# Swapping residues in a minibinder against a DUF2247 protein

The target is a DUF2247 family protein from Bacillus subtilis.

Target sequence: MKIALNTFKVHHVNDDWKTLYVGLKQGWINKIEVMNYAVEYLMNHPGVHQEEVLELAWGDKDDIEEAILNILRVEENSFYAIEKRKWRYVILLEVKSNYSDHAMELLSKLAEVYADMNYPKRYGGFYSLSSF

Starting binder: NDLAALLRPINFKPVLQHFFDDVIGVPAAAAGSGDEEFNEEDLEFNLDDIDFDNLDEDTAKKLAKKFTDFLDKASAQ

The two are predicted to dock like this:
Amino acid sequence: MKIALNTFKVHHVNDDWKTLYVGLKQGWINKIEVMNYAVEYLMNHPGVHQEEVLELAWGDKDDIEEAILNILRVEENSFYAIEKRKWRYVILLEVKSNYSDHAMELLSKLAEVYADMNYPKRYGGFYSLSSF
Amino acid sequence: NDLAALLRPINFKPVLQHFFDDVIGVPAAAAGSGDEEFNEEDLEFNLDDIDFDNLDEDTAKKLAKKFTDFLDKASAQ
Repeated sequence: MKIALNTFKVHHVNDDWKTLYVGLKQGWINKIEVMNYAVEYLMNHPGVHQEEVLELAWGDKDDIEEAILNILRVEENSFYAIEKRKWRYVILLEVKSNYSDHAMELLSKLAEVYADMNYPKRYGGFYSLSSF
Repeated sequence: NDLAALLRPINFKPVLQHFFDDVIGVPAAAAGSGDEEFNEEDLEFNLDDIDFDNLDEDTAKKLAKKFTDFLDKASAQ
């Protein structure tokens, strides 16, 4: 399952470097989403000279997750569970807005999305095939 | 891929029950609900009575409504 960071903005939920870290770690976003966020961050924070942000914006960093943790300067355990819950909420809002008039499709997508959030990402959509 | 083989026979009911218990806070009925403080909506809607192999449209609409109502309340904050 791949999710655009713009989904957070559509549903009026704040996204920050913690959001990127969790999204990248879970496989919901890719490197290009991180690069675009870093570019936008620099545009909205003139005078920022933090090397990790510049490297992410230019795509020069090989270990993107490490770079984000260096920007945050906090331990992963301090935010990961809370931020993953925020991701879950935004994903569910997106499902509601795309399937609200189709009860059977909504429930099938809910099962698929919920399984993806709680299981390895190799086989997304797998639960939509079961029991029917 | 061994993990895919382990996940193929997935029962839709436990996933939905886990979702409603975990995200929305509706008690899971899979273990047999003993709670005496049901509201009328909970009394009309018991996950143990649902045949997920033959889910009817009325039951699907009730489940979908509980989901959308939960998110509408959360979005109003």

All structures here are computed, and the binding outcomes come from evaluating their interfaces, not from measurement.

## V15I, G25A and A30R

Q: The starting binder, our first parent, has no reliably modelled position on the target. What follows from V15I and G25A in its second helix, plus A30R in a loop?

A: Predicted binding is greatly improved, and this mutant becomes the parent. I15 rests against target A111 and Y114, A25 meets target R85, and R30 finds no lasting partner. Isoleucine adds nonpolar surface and alanine favors a helix more than glycine does, but no swap can be credited alone.

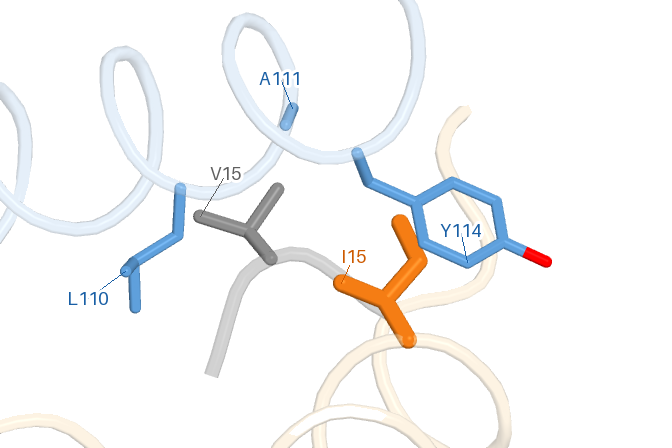
V15I beside target L110, A111 and Y114, with the old binder overlaid on the new pose, the old side chain gray, the new one orange and target residues blue. Throughout, dashed lines are the polar contacts of just the one model drawn; the discussion ignores those that don't recur across predictions.

## L7H, I15W and F67Y

Q: Binder L7, in the first helix, touches target M104 and S108. I15 touches target A111 and Y114, and third-helix F67 touches target L92 and L110. How does a mutant with L7H, I15W and F67Y fare?

A: Predicted binding is sharply reduced, with no dependable placement left. Added polarity at 7 and 67, or bulk at 15, may disrupt largely nonpolar packing.

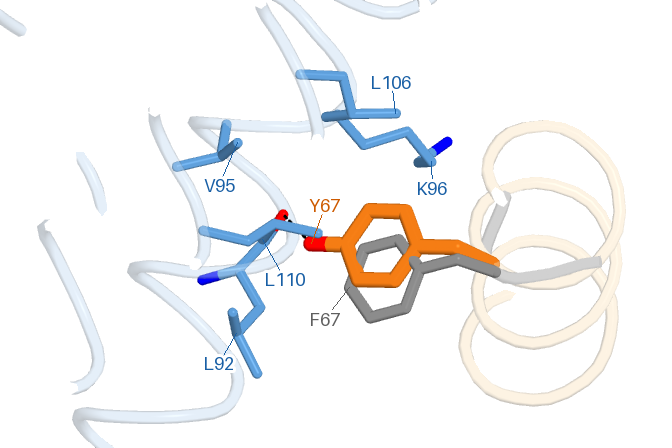
F67Y with target L92, K96, L106 and L110.

## D22H

Q: In the binder's second helix, D22 forms salt bridges with target R85 and R88. What does D22H do?

A: It reduces predicted binding. H22 only grazes R85, and binder A29 leaves target Y89, although binder V23 gains target L92. Histidine lacks the negative charge that complements the arginines, which probably explains the loss.

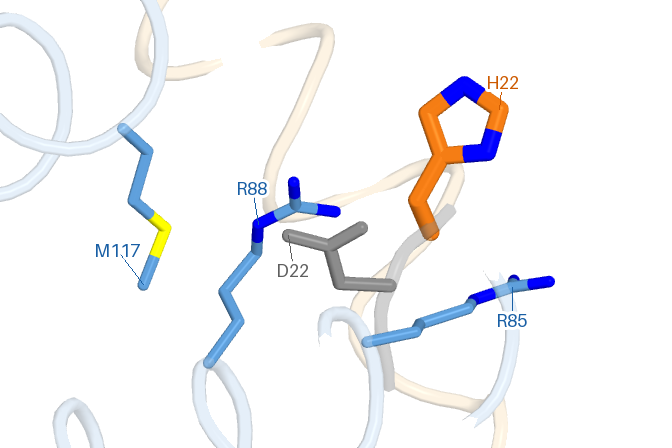
D22H with target R85, R88 and M117.

## F12M

Q: Binder F12, in the second helix, lies against target L107 and A111. What happens with F12M?

A: Predicted binding is greatly reduced, and the model cannot place the binder with confidence. Methionine is also hydrophobic, so the ring's broad, rigid shape seems to matter.

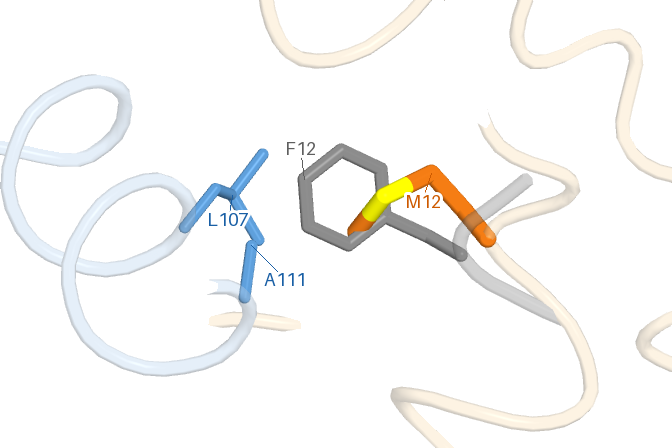
F12M near target L107 and A111, with the mutant overlaid on the parent's pose.

## K61E, L63Y and L71I

Q: Along the binder's third helix, K61 touches target A103, L63 touches L107, and L71 touches L92, L93 and K96. What is the effect of K61E, L63Y and L71I?

A: The mutant has much reduced predicted binding and no trustworthy pose. The charge reversal, the larger ring or isoleucine's branching near the backbone could each be responsible.

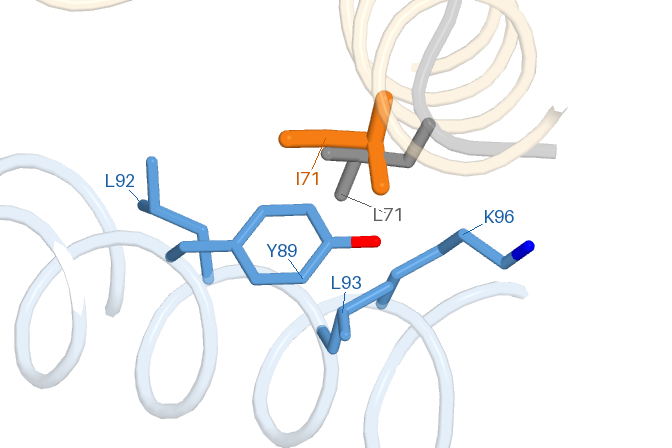
L71I with target Y89, L92, L93 and K96.

## T68W

Q: Binder T68 sits on the third helix against target K96. How does T68W compare?

A: Predicted binding is sharply reduced, and the pose becomes uncertain. Tryptophan is probably too large for the space between this helix and the target.

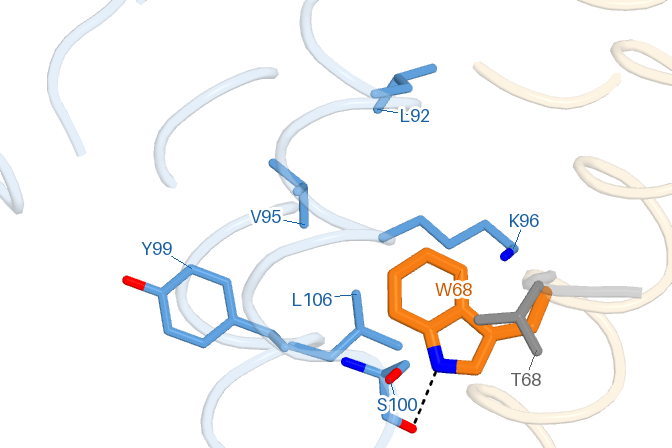
T68W with target L92, V95, K96, Y99 and S100.

## S75Q

Q: Near the end of the binder's third helix, S75 just brushes target Y89 and L93. What does S75Q change?

A: Predicted binding is improved, making this the new parent. Q75 lies against target L93 and hydrogen-bonds to target K96. Glutamine's length and amide tip apparently provide both packing and a polar link beyond serine's reach.

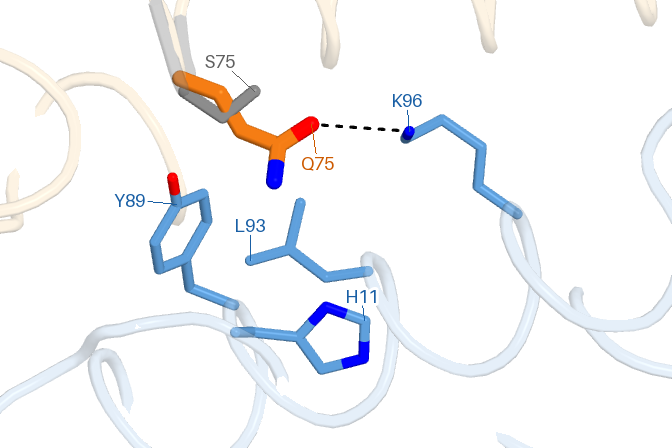
S75Q with target H11, Y89, L93 and K96.

## F19W, A29P and L71T

Q: Second-helix binder residue F19 contacts target L92, L110, V113, Y114 and M117. Loop residue A29 has no consistent partner here, while L71 contacts target L92, L93 and K96. What comes of F19W, A29P and L71T?

A: Predicted binding is greatly reduced, and no reliable complex emerges. Tryptophan may overfill its site, proline may constrain the loop, and threonine gives up nonpolar surface. Their effects cannot be separated.

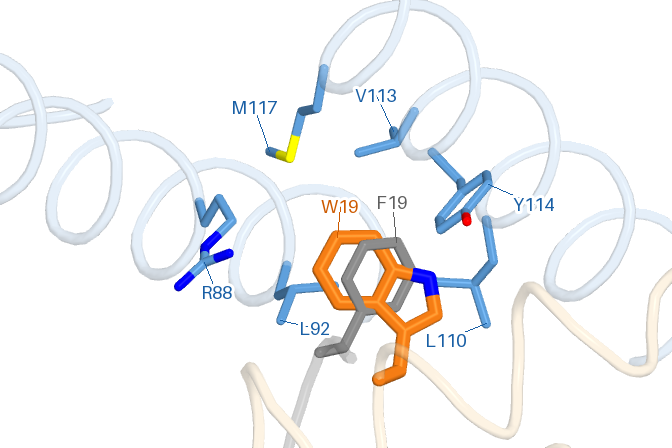
F19W with target L92, L110, V113, Y114 and M117.

## Q17E, L55F and T68V

Q: Binder Q17, in the second helix, makes no lasting target contact. Loop residue L55 skims target M104 and L107, and T68 touches target K96. How do Q17E, L55F and T68V fare together?

A: They improve predicted binding and all pass into the parent. F55 settles against target L107, V68 touches target K96 and S100, and E17 stays unengaged. Binder H18 and F19 gain contact with target Y119, and D22 hydrogen-bonds to it.

Better nonpolar packing is a plausible cause, though no swap is isolated. Valine, unlike tryptophan, preserves threonine's size.

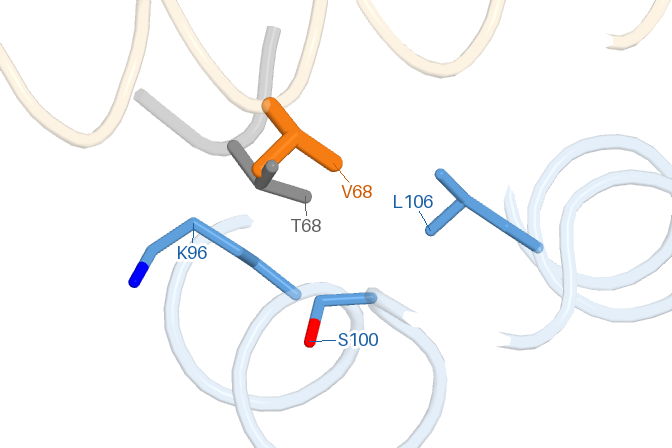
T68V with target K96, S100 and L106.

## A4L

Q: A4, in the binder's first helix, hardly reaches target M104. What does A4L do?

A: Predicted binding is improved, and the swap is kept. L4 now packs against M104, suggesting that the longer hydrophobic side chain fills a gap left by alanine.

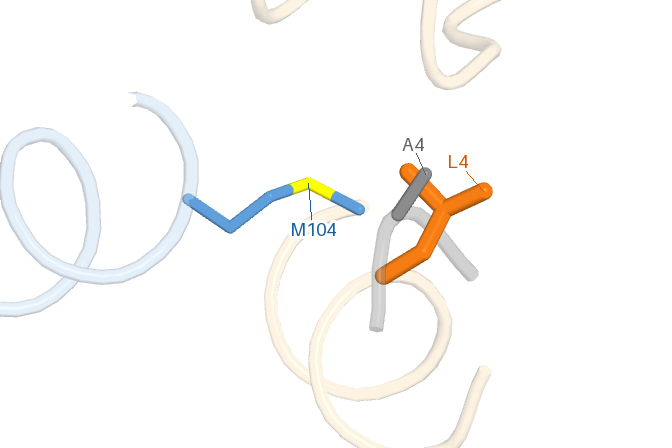
A4L beside target M104.

## D22S

Q: Binder D22 now pairs with target R85 and R88 and hydrogen-bonds to target Y119. What happens with D22S?

A: This mutant shows reduced predicted binding. S22 touches and hydrogen-bonds to R88, but the salt bridges disappear. Binder H18 and F19 lose target Y119, and H18 also loses target P120. As with histidine, the missing negative charge is the likely cause.

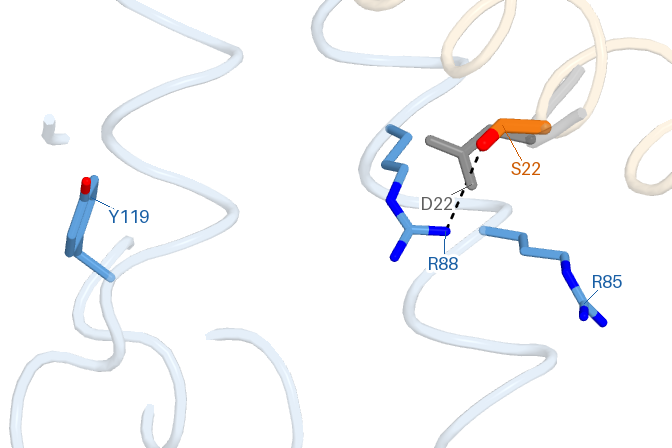
D22S with target R85, R88 and Y119.

## N11S, L71F and Q75H

Q: Binder loop residue N11 has no regular target partner. L71 touches target L92, L93 and K96, while Q75 touches L93 and hydrogen-bonds to K96. What results from N11S, L71F and Q75H?

A: Predicted binding is reduced. S11 remains free, and F71 keeps leucine's partners while adding target Y89. H75 touches L93 and hydrogen-bonds to Y89 instead of K96. Binder F67 and A25 gain contacts, but D22 packs less closely on target R85. Losing the K96 hydrogen bond may outweigh the added packing, though the combined swaps leave this uncertain.

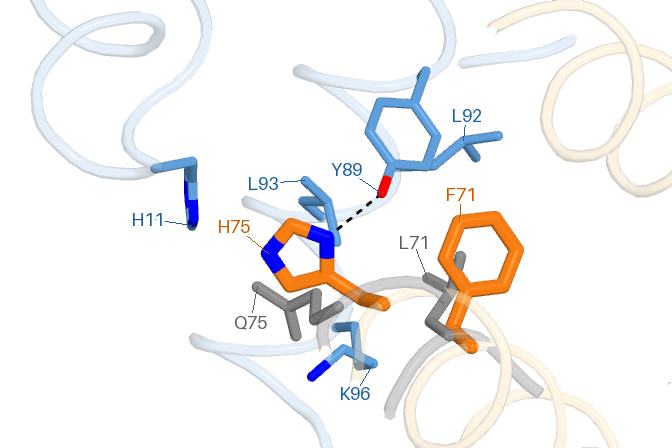
L71F and Q75H with target Y89, L92, L93 and K96.

## A29V

Q: In the current parent, binder loop residue A29 touches target Y89. How does A29V compare?

A: Predicted binding is essentially unchanged, so the parent stays. V29 still touches Y89. Binder P27 gains target I82 while binder H18 loses target P120, and the extra bulk seems to offer no net advantage.

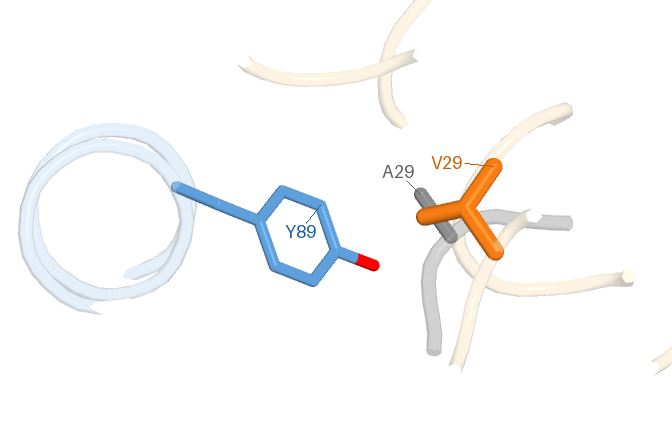
A29V beside target Y89.

## N11T, P14K and Q75H

Q: Binder N11 and second-helix P14 lack stable target contacts, whereas Q75 engages target L93 and K96. What do N11T, P14K and Q75H do?

A: They greatly reduce predicted binding. T11 and K14 find no partners. H75 touches target L93 and H11, hydrogen-bonding to the H11 backbone in place of K96. In the binder's first helix, L3 loses target E105, and L4 and L7 lose target M104. The swaps at 11 and 14 might reposition that helix, but the contacts do not establish this.

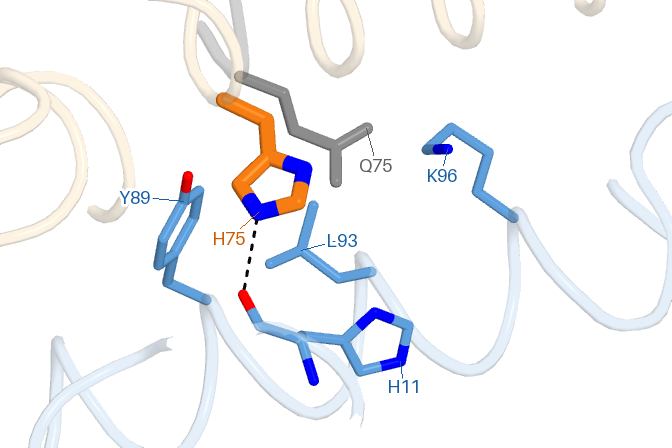
Q75H with target H11, Y89, L93 and K96.

## A28L

Q: Binder A28 sits in a loop without a persistent target contact. What is the effect of A28L?

A: Predicted binding is about unchanged, and the swap is not kept. L28 also finds no partner, while target R85 trades binder V26 for A25. This position probably lies too far from the target for leucine to help.

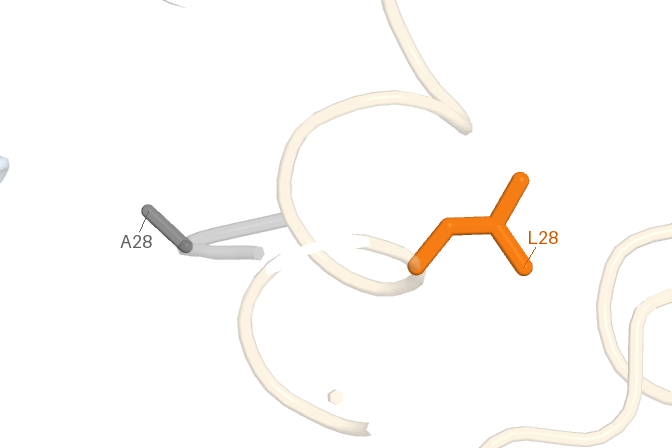
A28L with the old binder overlaid on the new pose and no target residue near enough to draw.

## L16V, D72T and Q75L

Q: Binder L16, in the second helix, lightly touches target L110. Third-helix D72 forms a salt bridge with target K96, and Q75 hydrogen-bonds to that lysine and touches L93. How does a mutant with L16V, D72T and Q75L fare?

A: Predicted binding is greatly reduced. V16 loses contact, T72 only grazes K96, and L75 retains just L93. Binder I15 and A25 gain target A111 and R85, respectively. Removing both polar links to K96 is a likely cause, although L16V may contribute.

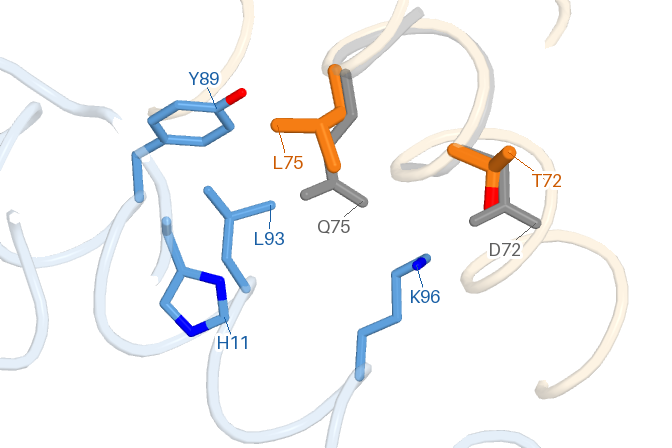
Q75L and D72T with target H11, Y89, L93 and K96.

## What this target wants from a binder

The best design carries A4L, V15I, Q17E, G25A, A30R, L55F, T68V and S75Q. It has a confidently modelled interface and greatly improved predicted binding over the start.

Final binder: NDLLALLRPINFKPILEHFFDDVIAVPAARAGSGDEEFNEEDLEFNLDDIDFDNFDEDTAKKLAKKFVDFLDKAQAQ

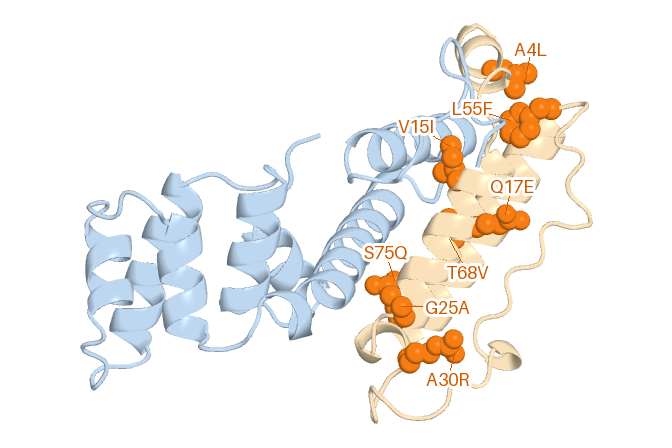
The final complex, with the target pale blue, the binder pale orange and side chains changed from the start as orange spheres.

The predictions favor hydrophobic coverage of the target helix running from M104 to Y114. Binder L3, L4 and L7 cover target M104, while F12, F55 and L63 gather around target L107, and I15 meets target Y114. Binder F19 and F67 span target L110 and L92, with L71 on target L92 and L93. Single swaps support leucine at 4 and phenylalanine at 12, whereas the other assignments rest on contacts and combined swaps.

They also favor polar partners for the target's positive charges: aspartate at binder 22 for target R85 and R88, and glutamine at 75 for target K96, probably helped by aspartate at 72.

The predictions argue against removing those polar partners, replacing the ring at 12 with methionine, or putting a bulky residue at 68, where compact valine fits. Modestly larger hydrophobic side chains at loop positions 28 and 29 bring no predicted gain.